# A minibinder against a fungal glyoxalase-family protein

The target is a fungal glyoxalase/fosfomycin resistance/dioxygenase domain-containing protein, and the sequence shown may represent a single domain of it. The site consists mostly of loop residues, together with charged side chains from helices.

Target sequence: MAQLQPKKPQSFSGINHLKLPCHDILETGRFYETIFPMTRILQYNHYTPDHKLFAIMLTHEPTKLIIELRHVPGQAEAQKGWDPITWGVGTRADLEEWGMWLDGHAVKRSKIFTGIKGWVMACEDPDGRIVRLYVEDEDHEWTDHPDQDEYWLGTIVANPTQES

Starting minibinder, 82 residues: MKSYIKAAVKFLEEKVENGDLTEKQKVMIKDMADYFKELYNPDNEDQEYTEEDIDAVVKYAKGFPMIDMKKFEQYAQENGNQ

Predicted starting complex, target first:
Amino acid sequence: MAQLQPKKPQSFSGINHLKLPCHDILETGRFYETIFPMTRILQYNHYTPDHKLFAIMLTHEPTKLIIELRHVPGQAEAQKGWDPITWGVGTRADLEEWGMWLDGHAVKRSKIFTGIKGWVMACEDPDGRIVRLYVEDEDHEWTDHPDQDEYWLGTIVANPTQES
Amino acid sequence: MKSYIKAAVKFLEEKVENGDLTEKQKVMIKDMADYFKELYNPDNEDQEYTEEDIDAVVKYAKGFPMIDMKKFEQYAQENGNQ
């Protein structure tokens, strides 16, 4: 009897948590807690065997999102400029409010630009990591190529256009 | 006199110094106290706190089973208002 071909497991719950390397986990923790609707989970702090804090956990309870900020300065430096995360937001008006919120906190950001199914804005966290905010728009028509919009790459192409 | 949050921090610091805690528990409680000090700046006598701020401090402390919440809240209330 040939019983050597198991099927692909289907038990899969999506993302349990994200891990982000940081130069300073407390500084980056303050950023995510102040700027985004996240809170610390103090009892989940990670300590070395000699009791040094090396990671902290933050959550957004409504979505069950968890992020872990780890003290790994070398990897944080290597990841500078990379954009691993796109947050979903509700409406175009909400995205515009996010823009004003980021401006009020002196957070470096792009302008709002077109994506495939809606509108995108990029911002920068304390480690130079790019974080995007995205709103889907049912009526949005992505009729042009995304590579023709200089801002589609977010902060990387936030440099001014050549002409108006 | 003393604000609720300042008194809450004092309670935690005394627990670290005098409590029957493991070394890991001491570090965890000290880190929570330091977090409250940075977030709320309780030594600034001009600082004002909302009910939400106080509720958050209580909620955080409830996450630590080695903290007697009745003593914690009683101490913070008595020393935060007096």

The target's loops present Arg40, Leu42, Gln43, Tyr47 and His51, while its helices supply Arg30, Glu33 and Glu61. The binder faces them with helix 2, part of helix 3 and the loop carrying Phe64.

All structures and outcomes here come from comparing computed models, and none is measured. Each candidate is built from, and judged against, the best design so far, called the reference.

## Helix 2 beside target Tyr47 and Glu33

Scoring D31P suggests far poorer binding to the target. In the reference, binder Asp31 sits in the middle of helix 2, where it rests against target Tyr47 and hydrogen bonds to it. Proline cannot make that side-chain bond, and it lacks the backbone amide hydrogen that a regular helix needs. Either loss could matter, but the candidate has no reliable bound structure in which to examine them. Asp31 stays.

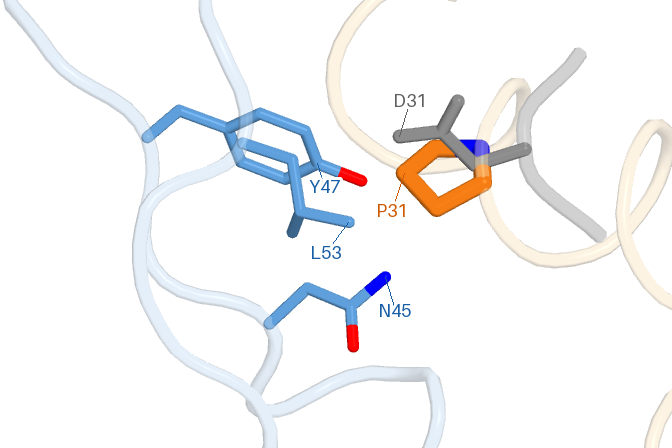
D31P laid onto the reference pose, with the old side chain in gray, the new one in orange and target Asn45, Tyr47 and Leu53 in blue. Throughout, dashed lines are the polar contacts of just the one model drawn; the discussion ignores those that don't recur across predictions.

In terms of predicted binding, K24N, V27Y and F64T together make the binder far inferior to the reference. Before the change, binder Lys24 grazes target Tyr47 and His51, Val27 lies against Tyr47, and Phe64 covers target Leu42 and Gln43. The set adds bulk to helix 2 while removing an aromatic ring from the loop. The resulting complex is too uncertain to interpret, so no single substitution can be blamed, and all are dropped.

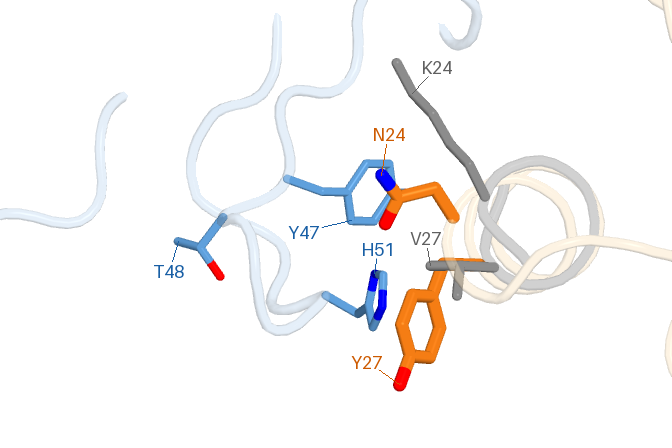
V27Y and K24N beside target Tyr47, Thr48 and His51.

L39K gives a better binder, by prediction. Binder Leu39, farther along helix 2, has no consistent contact with the target, whereas Lys39 forms a salt bridge with target Glu33. A long, flexible side chain with a positive tip is well suited to reaching a carboxylate, and this pairing probably accounts for the gain. The candidate becomes the reference.

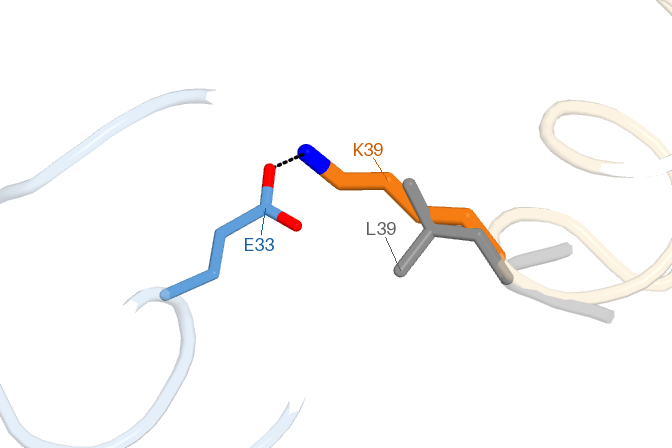
L39K with target Glu33.

Set against the new reference, V27L is predicted to underperform. Binder Val27 touches target Tyr47, and leucine keeps that contact while extending to His51. The contacts alone therefore do not explain the decline, although the longer side chain may fit the space less comfortably. Val27 is retained.

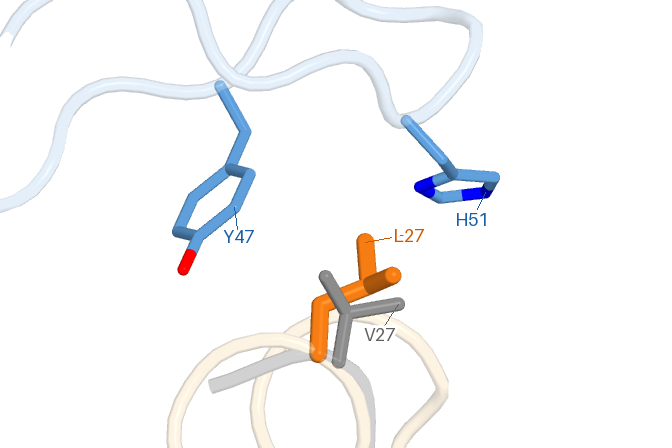
V27L beside target Tyr47 and His51.

Scoring E23S suggests essentially unchanged binding in the model. Binder Glu23, near the start of helix 2, only brushes target His51, and serine does the same. Neither the charge nor the length of the glutamate appears to count for much at this edge of the site. The reference keeps Glu23.

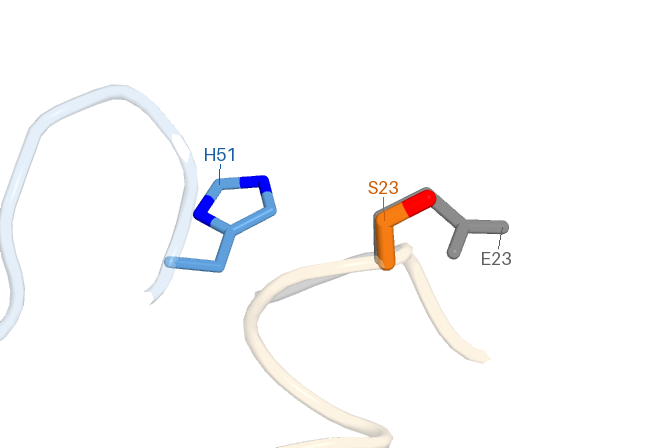
E23S with target His51.

The combination of E23L, V27W and D31V is expected to bind far less well than the reference. It alters the peripheral position near target His51, puts a bulky indole where binder Val27 meets target Tyr47, and removes the carboxylate with which Asp31 can hydrogen bond to that tyrosine. Crowding and the loss of a polar partner are both plausible causes. However, the candidate cannot be placed on the target with confidence, and the effects cannot be separated. It is discarded.

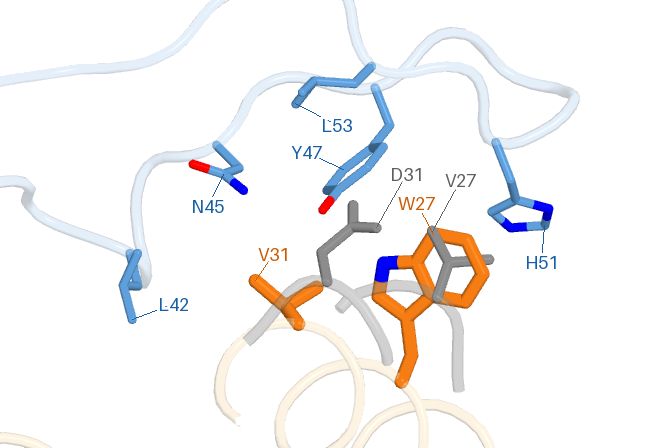
V27W and D31V among target Leu42, Asn45, Tyr47, His51 and Leu53.

## The target's Leu42 loop and Glu61

M28F brings no appreciable change in predicted binding. In the current reference, binder Met28 on helix 2 contacts target Tyr47. Phenylalanine spreads across Gln43, Asn45 and Tyr47, while neighboring binder Val27 gains a backbone hydrogen bond to Tyr47 and a contact with His51. These additions yield no evident advantage, a reminder that touching more of the target need not improve a design. The substitution is not carried forward.

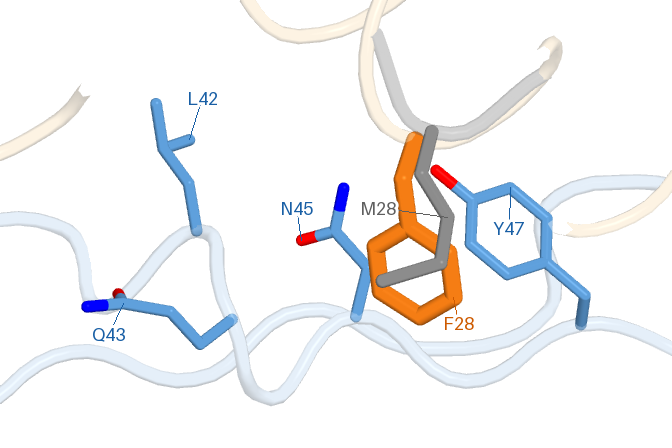
M28F with target Leu42, Gln43, Asn45 and Tyr47.

Compared with the reference, F64A falls far behind in computed binding. The ring of binder Phe64 reaches from its loop to lie on target Leu42 and Gln43, whereas alanine makes no lasting contact. Because this substitution stands alone, it points to the ring as an important contributor, probably through burial of the leucine's nonpolar surface. Losing that ring may also have harmed the earlier candidate containing F64T. Phe64 stays.

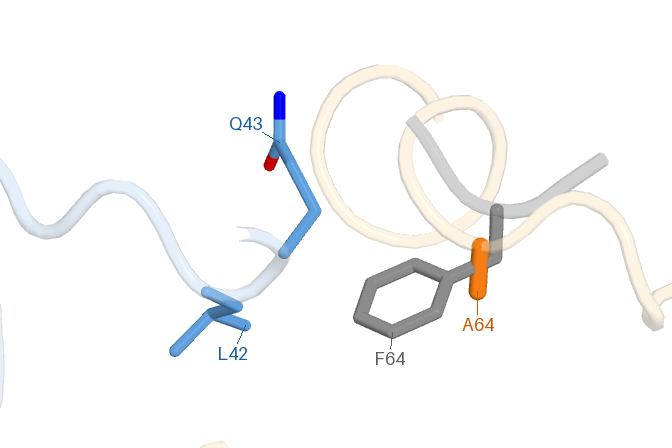
F64A beside target Leu42 and Gln43.

Scoring K59E suggests that modelled binding stays about the same. Binder Lys59 on helix 3 forms a salt bridge with target Glu61, and the replacement glutamate has no regular partner on the target. Even reversing the charge thus costs little. Perhaps the pair is exposed to water, which weakens the attraction and leaves room for a like charge to turn away. Lys59 remains in the reference.

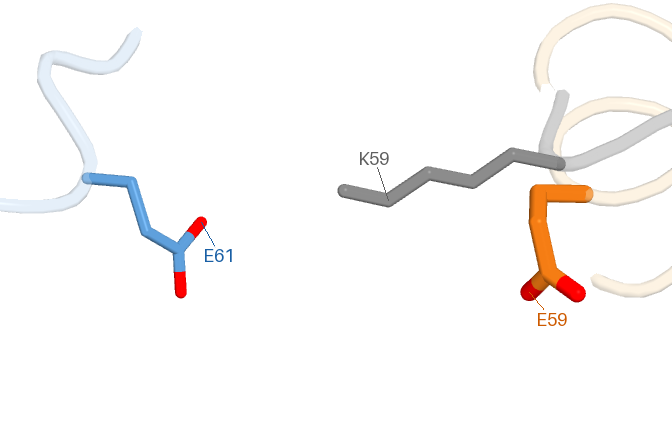
K59E with target Glu61.

## The patch formed by target Tyr47 and His51

In terms of predicted binding, K15Y, K24L and M28Q together make the binder superior to the reference. Binder position 15, on helix 1, has no sustained target contact as either lysine or tyrosine. On helix 2, Leu24 settles against target Tyr47 and His51, which Lys24 only skims, and Gln28 preserves the contact that Met28 makes with Tyr47. A nonpolar leucine against these rings is the most visible explanation, but no candidate isolates its effect. All three substitutions pass into the reference alongside L39K.

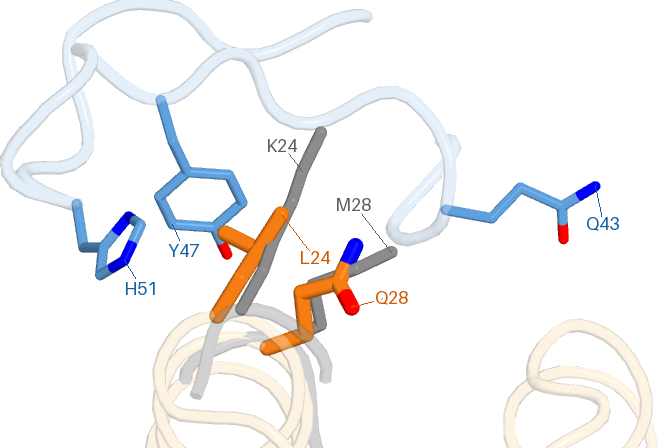
K24L and M28Q with target Gln43, Tyr47 and His51.

V27L, applied to this updated reference, gives a worse predicted binder. Once again, leucine reaches target His51 as well as Tyr47, while valine contacts just the tyrosine. The same result with different neighbors strengthens the inference that binder position 27 prefers a compact side chain, though the contacts do not reveal why. Val27 stays.

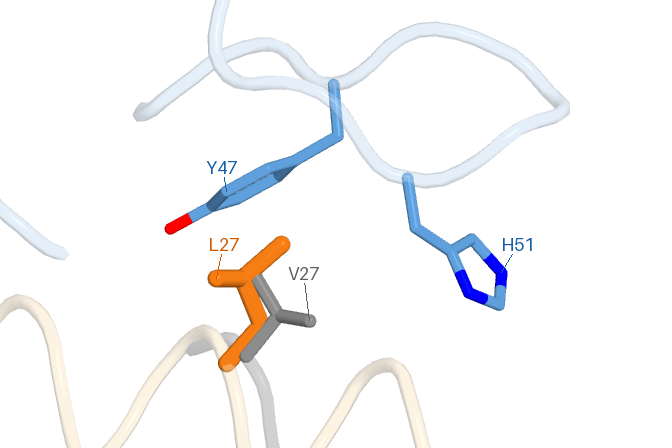
V27L in the updated reference, beside target Tyr47 and His51.

Ranked against the reference, L24Y is expected to underperform. Binder Tyr24 meets target Tyr47 and His51 just as Leu24 does, but binder Gln28, a helical turn away, loses its contact with Tyr47. The larger ring may disturb the way neighboring side chains share this patch. Leu24 is kept.

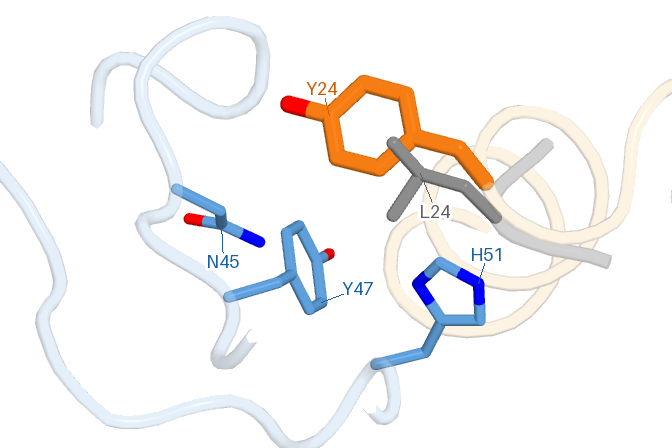
L24Y with target Asn45, Tyr47 and His51.

## The surface around target Arg30, Glu33 and Arg40

Scoring D31E, Y35E and K59G together predicts far poorer binding. In the reference, binder Asp31 hydrogen bonds to target Tyr47, and binder Lys59 pairs with target Glu61. Binder Tyr35 hydrogen bonds to target Glu33 and lies against Glu33, Arg40 and Leu42. Glutamate at position 35 removes the ring and could bring a negative charge close to Glu33. The longer acid at 31 may be misaligned, and glycine may loosen helix 3. With no dependable complex to inspect, these remain possibilities, and the set is rejected.

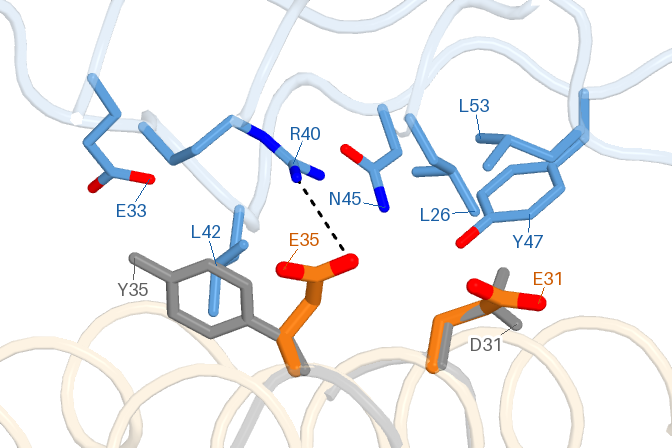
Y35E and D31E among target residues including Glu33, Arg40, Leu42 and Tyr47.

For binding the target, Y60Q is predicted to make the design superior to the reference. Binder Tyr60 on helix 3 at this stage hydrogen bonds to the backbone of target Arg40 and contacts Leu42. Glutamine preserves these interactions and also hydrogen bonds to the backbone of Leu42. Its amide can both donate and accept, which likely suits an exposed stretch of main chain. Gln60 joins the reference.

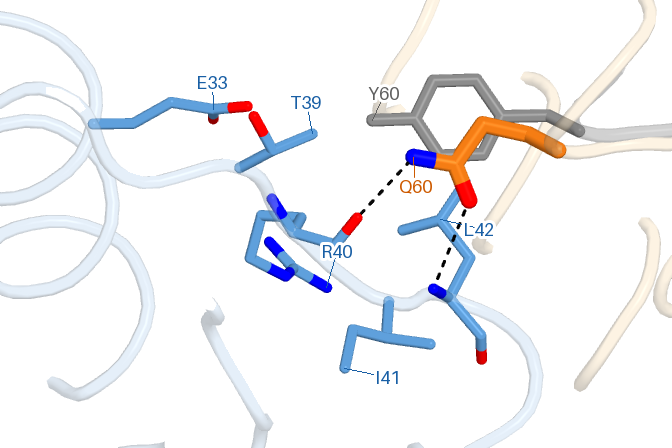
Y60Q with target Glu33, Thr39, Arg40, Ile41 and Leu42.

Y35L yields a far worse binder in the computed comparison. Leucine at this helix 2 position still touches target Arg40 and Leu42, but it loses both the packing and the hydrogen bond that tyrosine makes with Glu33. Nonpolar contact alone therefore seems insufficient, although this candidate cannot separate the value of the hydroxyl from that of the ring. Tyr35 stays.

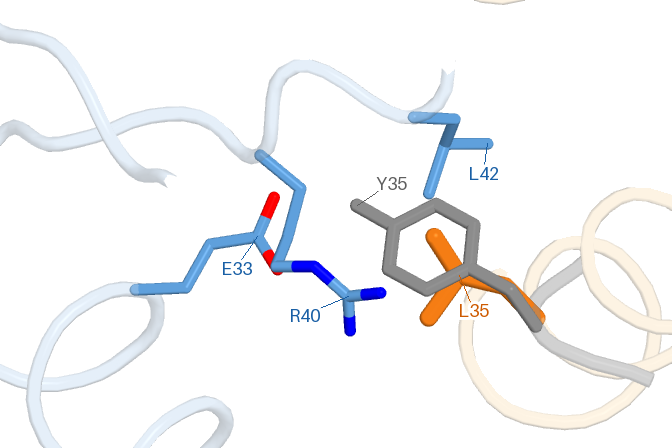
Y35L beside target Glu33, Arg40 and Leu42.

Set against the reference, E38D roughly matches it in predicted binding. Binder Glu38 on helix 2 lies along target Arg30 and forms a salt bridge with it. The shorter aspartate gives up the packing but keeps the bridge, so the extra methylene appears dispensable. The reference retains Glu38.

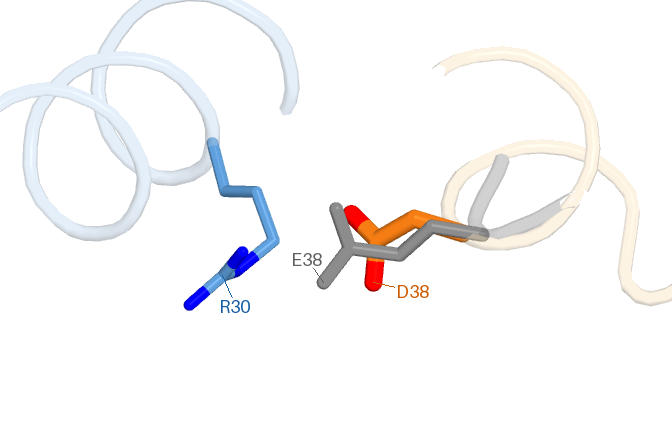
E38D with target Arg30.

## The whole interface

The best design of the series carries K15Y, K24L, M28Q, L39K and Y60Q. It is predicted to bind far better than the starting design, and its interface is modelled with confidence.

Final sequence: MKSYIKAAVKFLEEYVENGDLTELQKVQIKDMADYFKEKYNPDNEDQEYTEEDIDAVVKQAKGFPMIDMKKFEQYAQENGNQ

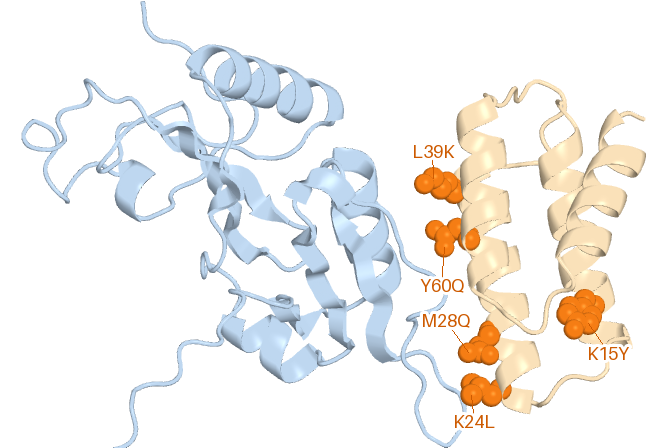
The final complex, with the target in pale blue, the binder in pale orange and the side chains that differ from the start as orange spheres.

The predictions favor a binder that surrounds target Leu42 and satisfies the polar groups nearby. The clearest supports are binder Tyr35, which also hydrogen bonds to target Glu33, and the large nonpolar ring of Phe64. Binder Met32 and Phe36 contact Leu42 too, though neither is varied here. Glutamine is favored at position 60 to meet the target backbone, and lysine at 39 to pair with Glu33.

Around target Tyr47 and His51, the predictions favor moderately sized nonpolar side chains on the binder: leucine over tyrosine at 24, and valine over leucine at 27. Asp31 is worth keeping as a hydrogen-bond partner, although its only isolated replacement is proline. Binder positions 23, 28, 38 and 59 tolerate the single substitutions examined. The changes to avoid are proline within helix 2, extra bulk at 24 or 27, and loss of the aromatic side chains at 35 and 64.